# A helical minibinder for a Bacillota ATP-dependent DNA ligase

The binder covers a largely hydrophobic surface of this ATP-dependent DNA ligase from Bacillota, formed by a helix, a strand and the neighbouring loops. The target sequence may be a single domain of the enzyme. Nothing here is measured: the structures are computer predictions, and each effect comes from comparing the modelled interfaces.

Target sequence: MPGARSRDWLKVKRRSEMLAVVVGYTNPTGRPGGLLLGAYRDGRLRYIGRVGSGLSGADLAAIRHHLPSGPCPLAEIPRLRERFGGDPGPVVWVEPLLTVRVSFTEWTEEGRLRDPVVVGFSAEPPEAAVIP

Starting binder: MSRKEEVEELKRQAEELADQIASEAVKNFEANGGSETPAQRRRRRRMNRQLLLLILAYWAAAFPYRKRQ

Structure prediction before any mutation:
């Protein structure tokens, strides 16, 4: 498999990448925590999904320790219940300051990222995180 | 000592590291045809962690009063 598979990427489903802003985090009982993500449309910050993949426990701990919490920064309080995941548990909303690069397969009908994975952090300002 | 100097230094370091991460990604793509070796992946993850910590330190220094809200 190694070295002989120069076209392996042709067998993988396409993934898109976008800039998103962290709007909150979860610490649900019995499940890994994750980040709640937003992006701007028409100058309003809209919820686009929750991501846990691509994050270490140390990343989450650093975010929880340093990123200021506050009232929900989203234009509308989102329905957080995922189709198969149920209630995500307690949410801590944060100042929408930290941007992340996130890969995903597609947008859902509800305007959420499908299969999101954090691929890195970003020095870009939060207003750069816009819904395409 | 100066908060302004600390904030500006943290911002500069974060921008420089972000540029380094982007530059290394281009070099790895050109050298390896898009493949990432295990050593390159560990280095990228380490640099992304460092970037996260710099960004968070910048916010803490620039807006220390915000945690009370």
């Amino acid at each position: 498999m190694p070295g002989a598979r120069s076209r392996d990427w042709l067998k993988v489903k396409r993934r898109s990448e976008m800039l998103a802003v962290v709007v909150g985090y979860t610490n649900p009982t019995g499940r890994p925590g994750g980040l709640l993500l937003g992006a701007y449309r028409d100058g309003r910050l809209r919820y686009i999904g929750r991501v846990g993949s691509g994050l270490s426990g140390a990343d989450l701990a650093a975010i929880r320790h340093h990123l200021p919490s506050g009232p929900c920064p989203l234009a509308e309080i989102p329905r957080l219940r995922e189709r198969f995941g149920g209630d995500p548990g307690p949410v801590v909303w944060v100042e929408p300051l930290l941007t992340v690069r996130v890969s995903f397969t597609e947008w859902t009908e509800e305007g959420r990222l499908r299969d999101p994975v954090v691929v890195g952090f970003s020095a870009e300002p939060p207003e750069a995180a816009v819904i395409p | 000592m100066s908060r302004k100097e600390e904030v500006e230094e943290l911002k500069r370091q974060a921008e420089e590291l972000a540029d380094q991460i982007a530059s290394e990604a281009v070099k790895n793509f050109e050298a390896n045809g898009g493949s990432e070796t295990p050593a390159q992946r560990r280095r990228r993850r380490r640099m992304n962690r460092q970037l996260l910590l710099l960004i968070l330190a910048y916010w803490a220094a620039a807006f220390p009063y915000r945690k009370r809200q």

The binder approaches with its second helix. Its N48 hydrogen-bonds to the backbone of target F121, and its L52, I55, L56 and W59 form a nonpolar stripe against the target. Binder R49 and R66 make salt bridges to target D59 and E95, respectively. Each mutant is compared with the parent sequence, meaning the best design up to that point. All swaps are in the binder.

## Along the target's strand

N48M is predicted to impair binding severely. The parent's asparagine, in helix 2, bonds to the backbone of target F121, whereas the mutant has no reliable docked position. Methionine is longer and lacks the amide, so it probably suits this polar backbone edge poorly.

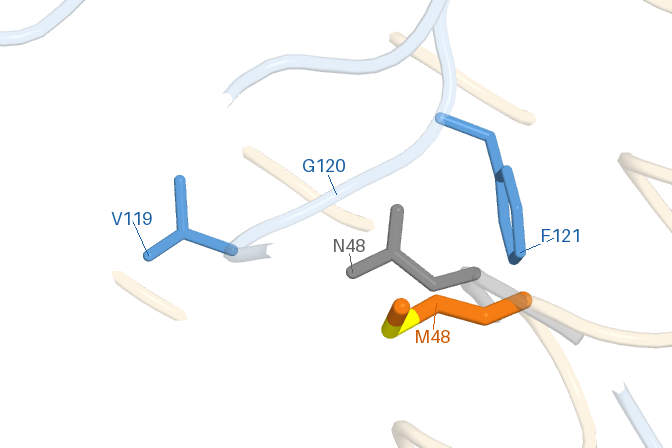
N48M beside target V119, G120 and F121, with the old side chain in gray, the new one in orange and target residues in blue. Dashes in these pictures mark polar contacts in a single prediction; the discussion ignores those that don't recur across predictions.

L51F with R66A leaves computed binding about level. The phenylalanine rests on target F121 and S122, which leucine only grazes, while the alanine gives up arginine's contact with target P68 and its salt bridge to E95. Elsewhere, binder I55 meets target S122, binder F63 meets target E95, and N48 loses its hydrogen bond. Gains and losses may cancel, and neither swap is kept.

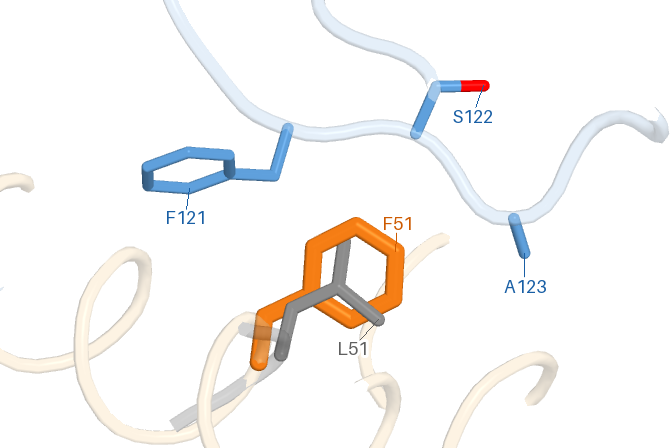
L51F with target F121, S122 and A123.

## The hydrophobic patch and its borders

W59F is predicted to improve binding. Tryptophan lies against target L97 alone, while phenylalanine touches L67, L97 and L98, although binder L56 loses its own contact with L67. The smaller ring may settle more easily among these leucines. F59 enters the parent sequence.

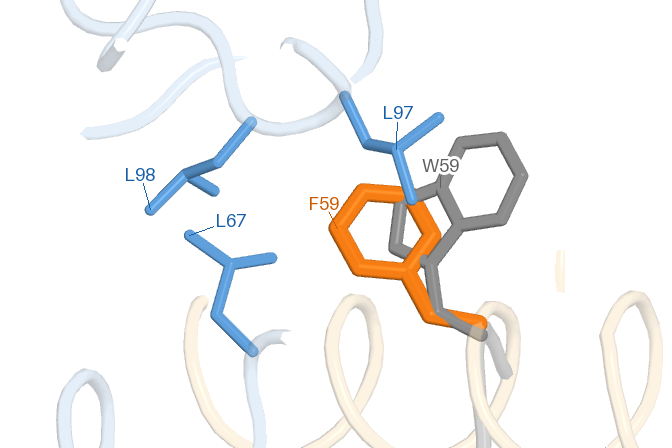
W59F with target L67, L97 and L98.

With E15Y and L52Y together, computed binding goes down sharply. Binder E15, in helix 1, only brushes target A123, but L52 sits amid target D59, I63, L98 and F121. The mutant cannot be placed with confidence. A bulky, hydroxyl-bearing ring could crowd the L52 site, though the two effects cannot be separated.

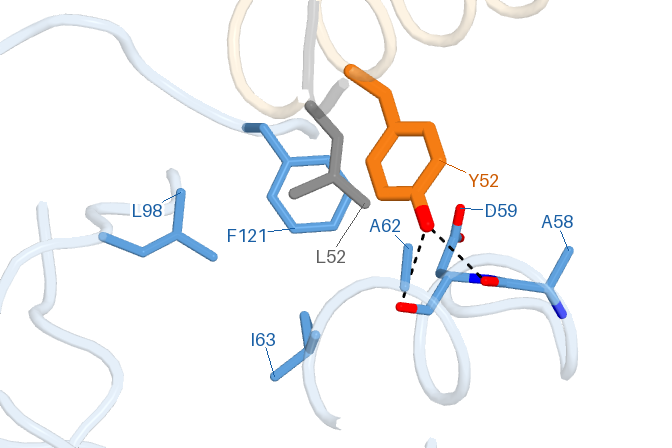
L52Y with target D59, A62, I63, L98 and F121.

Pairing E15Y with N48T is predicted to be very damaging. No dependable complex emerges. Threonine is polar but short and branched, and may not reach the backbone of target F121 as asparagine does. The tyrosine near target A123 could also be responsible, since it is never tested alone.

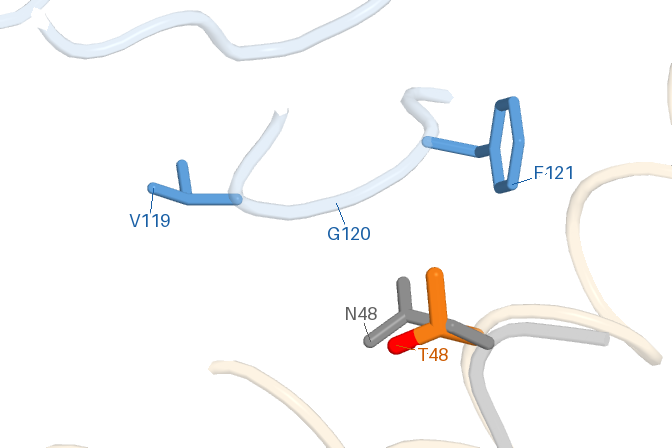
N48T, laid onto the parent's pose, with target V119, G120 and F121.

I55M is predicted to improve binding greatly. Isoleucine leans on target L98, whereas methionine extends to A123 in the loop after the strand. Binder L51 also settles against target S122, and binder L56 regains target L67. A long, flexible, nonpolar side chain seems to let the helix seat more fully. M55 is carried forward.

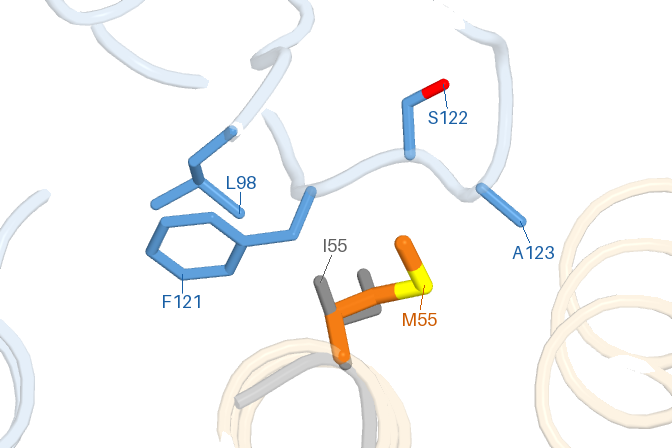
I55M with target L98, F121, S122 and A123.

L52F sends computed binding steeply down. Leucine's fit among target D59, I63, L98 and F121 gives way to an uncertain docking. This swap stands alone and adds no hydroxyl, which suggests that the ring itself is the wrong shape for the hollow.

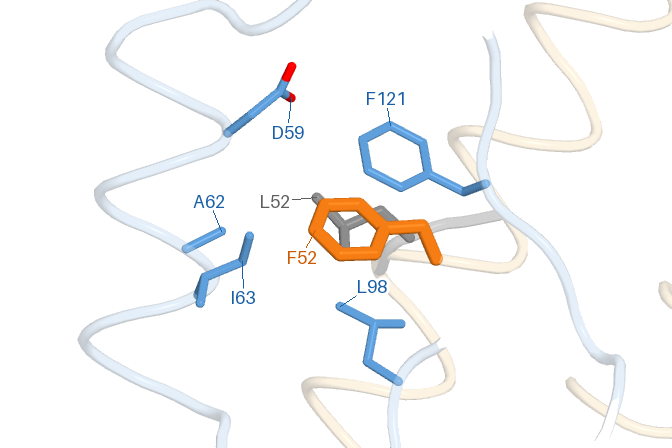
L52F with target D59, A62, I63, L98 and F121.

## The binder's tail and the middle of helix 2

K67R is predicted to be tolerated, with no real gain. At the end of helix 2, lysine skims target P68 and S69, and arginine lies against P68. The charge is unchanged, and the closer contact at this rim apparently adds little. The parent keeps K67.

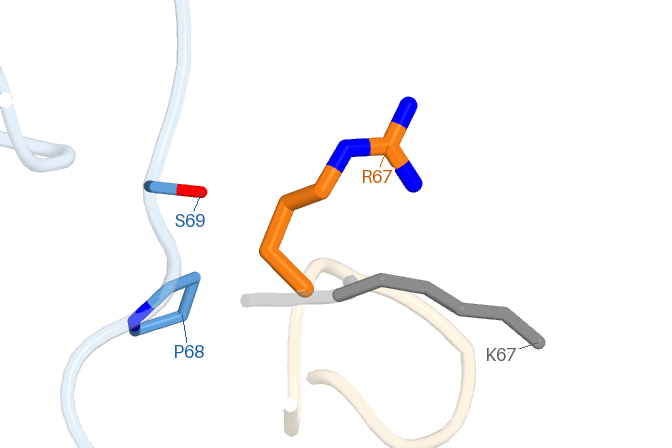
K67R with target P68 and S69.

M55N is predicted to impair binding. Asparagine gives up target A123, touching L98 and hydrogen-bonding to the backbone of S122 instead. Binder R44 also gains a bond to the backbone of target V119. These polar contacts seem not to make up for methionine's nonpolar reach, so M55 stays.

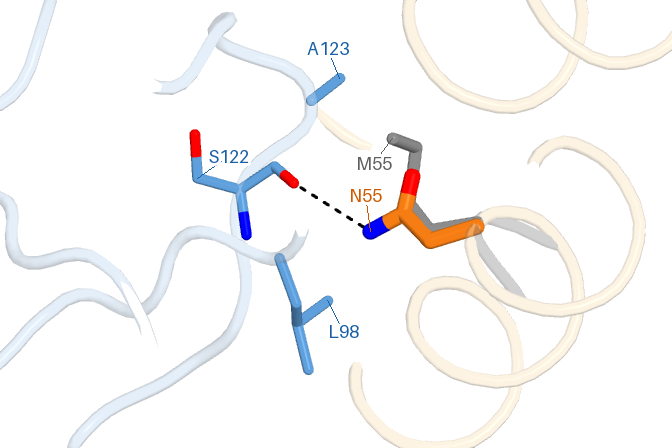
M55N with target L98, S122 and A123.

Computed binding goes down a long way with L51Q. Leucine covers target F121 and S122, but glutamine holds only F121, and the hydrogen bond from binder N48 moves from the F121 backbone to that of V119. A polar amide is probably a poor cover for the aromatic ring and may unsettle the helix along the strand.

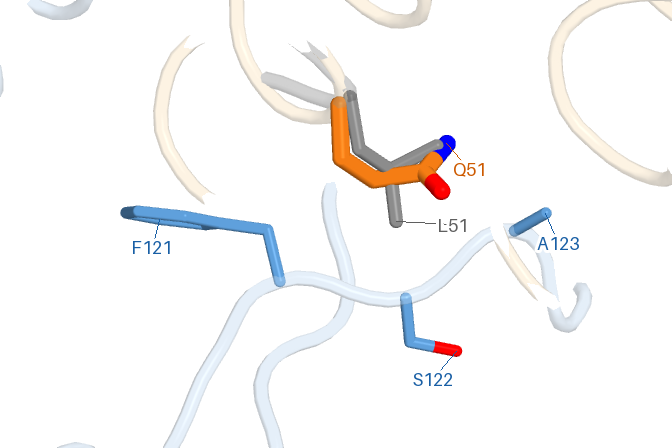
L51Q with target F121, S122 and A123.

A14V with F59L is predicted to be highly damaging. In helix 1, valine presses on target A123, which alanine scarcely reaches. Leucine at 59 keeps target L97 and L98 but loses L67. Binder N48 also loses both its contact with target G120 and its bond to F121, and binder L51 leaves target S122. Either the added bulk or the missing ring could disturb the helix, and the pair does not reveal which.

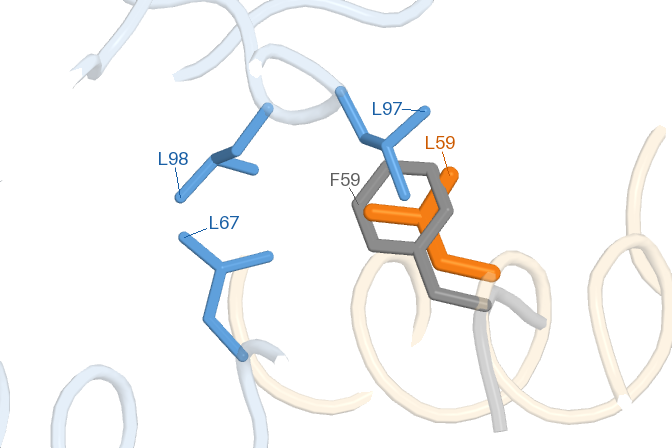
F59L with target L67, L97 and L98.

Q69M makes no appreciable difference to computed binding. The binder's terminal glutamine only grazes target S69, and methionine finds no lasting partner. The tail is probably too loosely held to matter, and the swap is dropped.

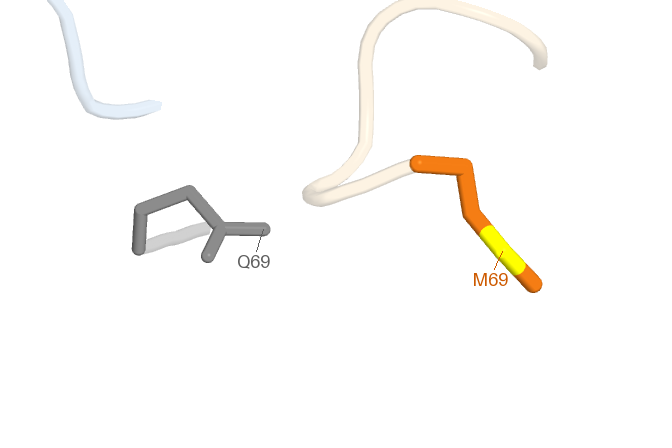
Q69M, with the old binder laid onto the new pose and no target residue near enough to draw.

L52I is predicted to impair binding drastically. Where leucine nestles among target D59, I63, L98 and F121, its isomer yields no trustworthy complex. The two match in size and hydrophobicity, so shape is the likely cause. Isoleucine branches next to the backbone, which changes its fit and also makes it less favourable in a helix.

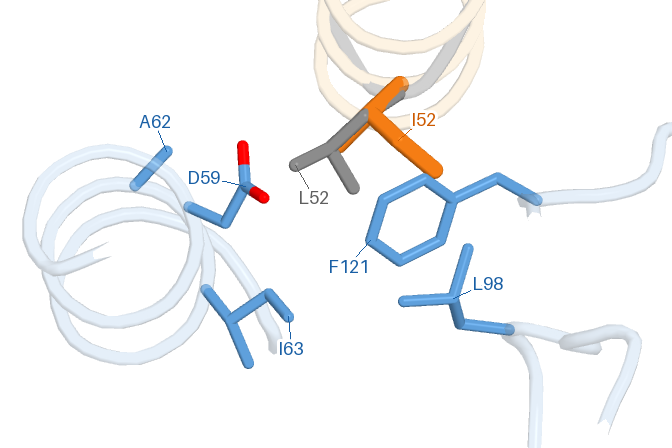
L52I, laid onto the parent's pose, with target D59, A62, I63, L98 and F121.

## Around the target's P68 loop and along helix 1

F63R with P64E is predicted to be advantageous. The binder shifts on the target, and position 63 trades phenylalanine's contact with target L97 for arginine's with P68. Neither residue at 64 has a steady target contact. Arginine may suit this exposed rim, and removing a proline may regularise helix 2, but neither swap can be credited alone. Both join the parent sequence.

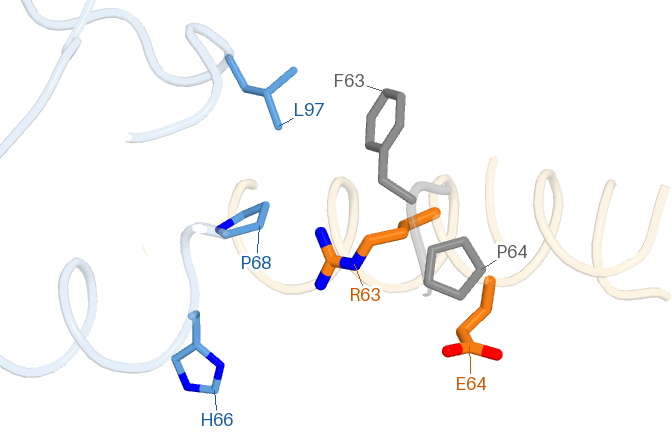
F63R and P64E with target H66, P68 and L97.

Computed binding holds steady with D19Q. Neither side chain at this helix 1 position engages the target consistently, so removing the charge presumably changes little at the interface. D19 stays.

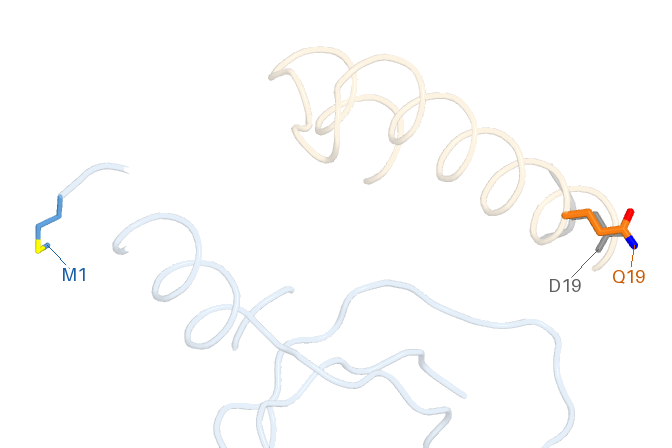
D19Q with target M1.

I21L is predicted to be neutral. This exchange of nonpolar isomers in helix 1 involves no stable target contact before or after, and it is not adopted.

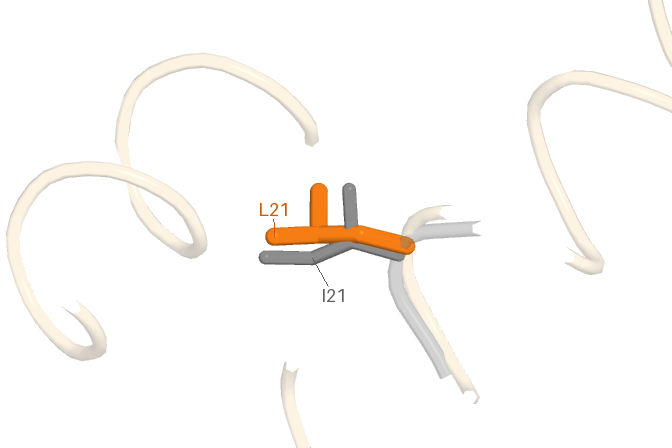
I21L, with no target residue close enough to show.

F59H leaves computed binding essentially unchanged. Histidine touches only target L97, where phenylalanine also reaches L67 and L98, so the contacts do not explain the result. A compact, flat ring may matter more here than touching all three leucines. The parent retains F59.

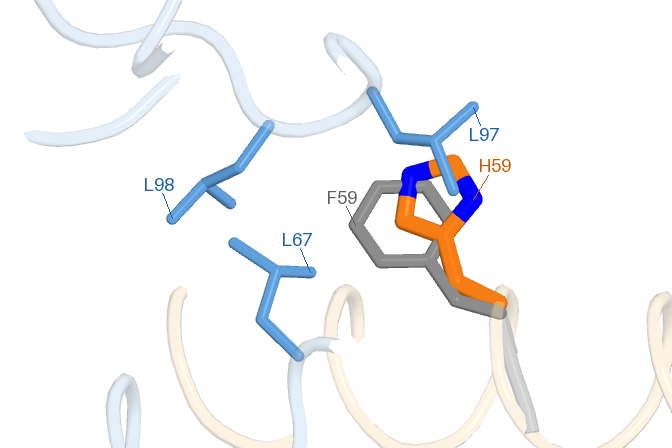
F59H with target L67, L97 and L98.

A25V is predicted to be tolerated without benefit. Neither residue keeps in contact with the target, so the extra bulk on helix 1 probably has nothing there to act on. A25 remains.

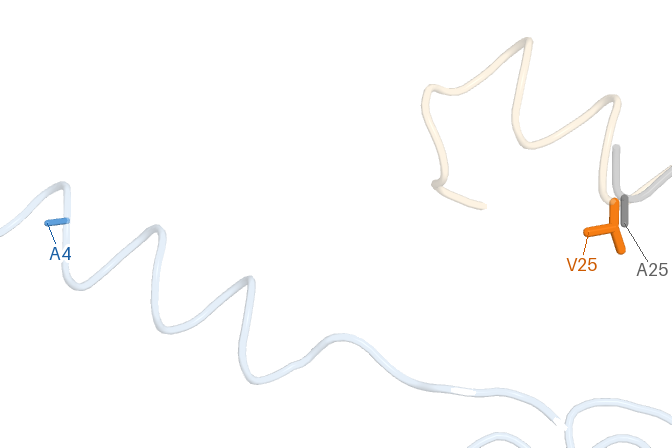
A25V with target A4.

## The resulting interface

The best design carries I55M, W59F, F63R and P64E. Its predicted binding is far better than that of the starting binder, and its interface is modelled with confidence.

Final binder: MSRKEEVEELKRQAEELADQIASEAVKNFEANGGSETPAQRRRRRRMNRQLLLLMLAYFAAAREYRKRQ

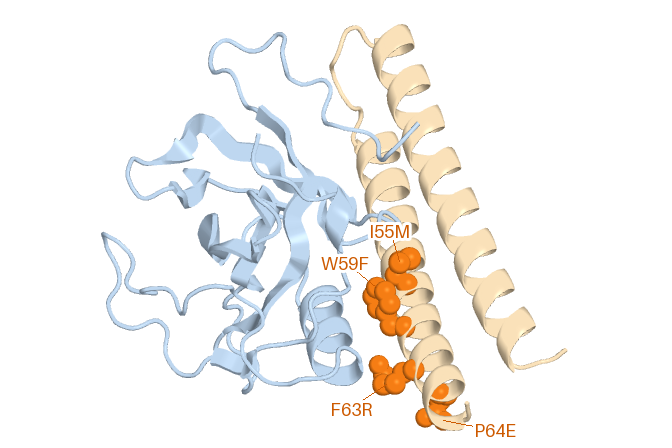
The whole final complex, with the target in pale blue, the binder in pale orange and the side chains that differ from the start as orange spheres.

## What the target wants

The predictions favor a helix with a nonpolar centre and polar ends. At the centre, binder L52 fits among target D59, I63, L98 and F121, and binder L56 lies against target A62, H66 and L67. Position 51 appears to need a nonpolar cover for target F121 and S122, and position 55 does best with methionine reaching target A123. Position 59 favors a compact ring by the target's leucines, with phenylalanine ahead of tryptophan and histidine about level with phenylalanine.

At one end, binder N48 and R44 bond to the backbone of target F121 and V119. At the other, R63 rests on target P68 and is favored together with E64. Binder K11 adds a contact with target A123.

The predictions argue against an aromatic ring or isoleucine at 52, methionine at 48, and polar amides at 51 or 55. E15Y, N48T, A14V and F59L are suspect, though each appears only in a pair. The swaps tried at binder positions 19, 21, 25, 67 and 69 offer no predicted gain.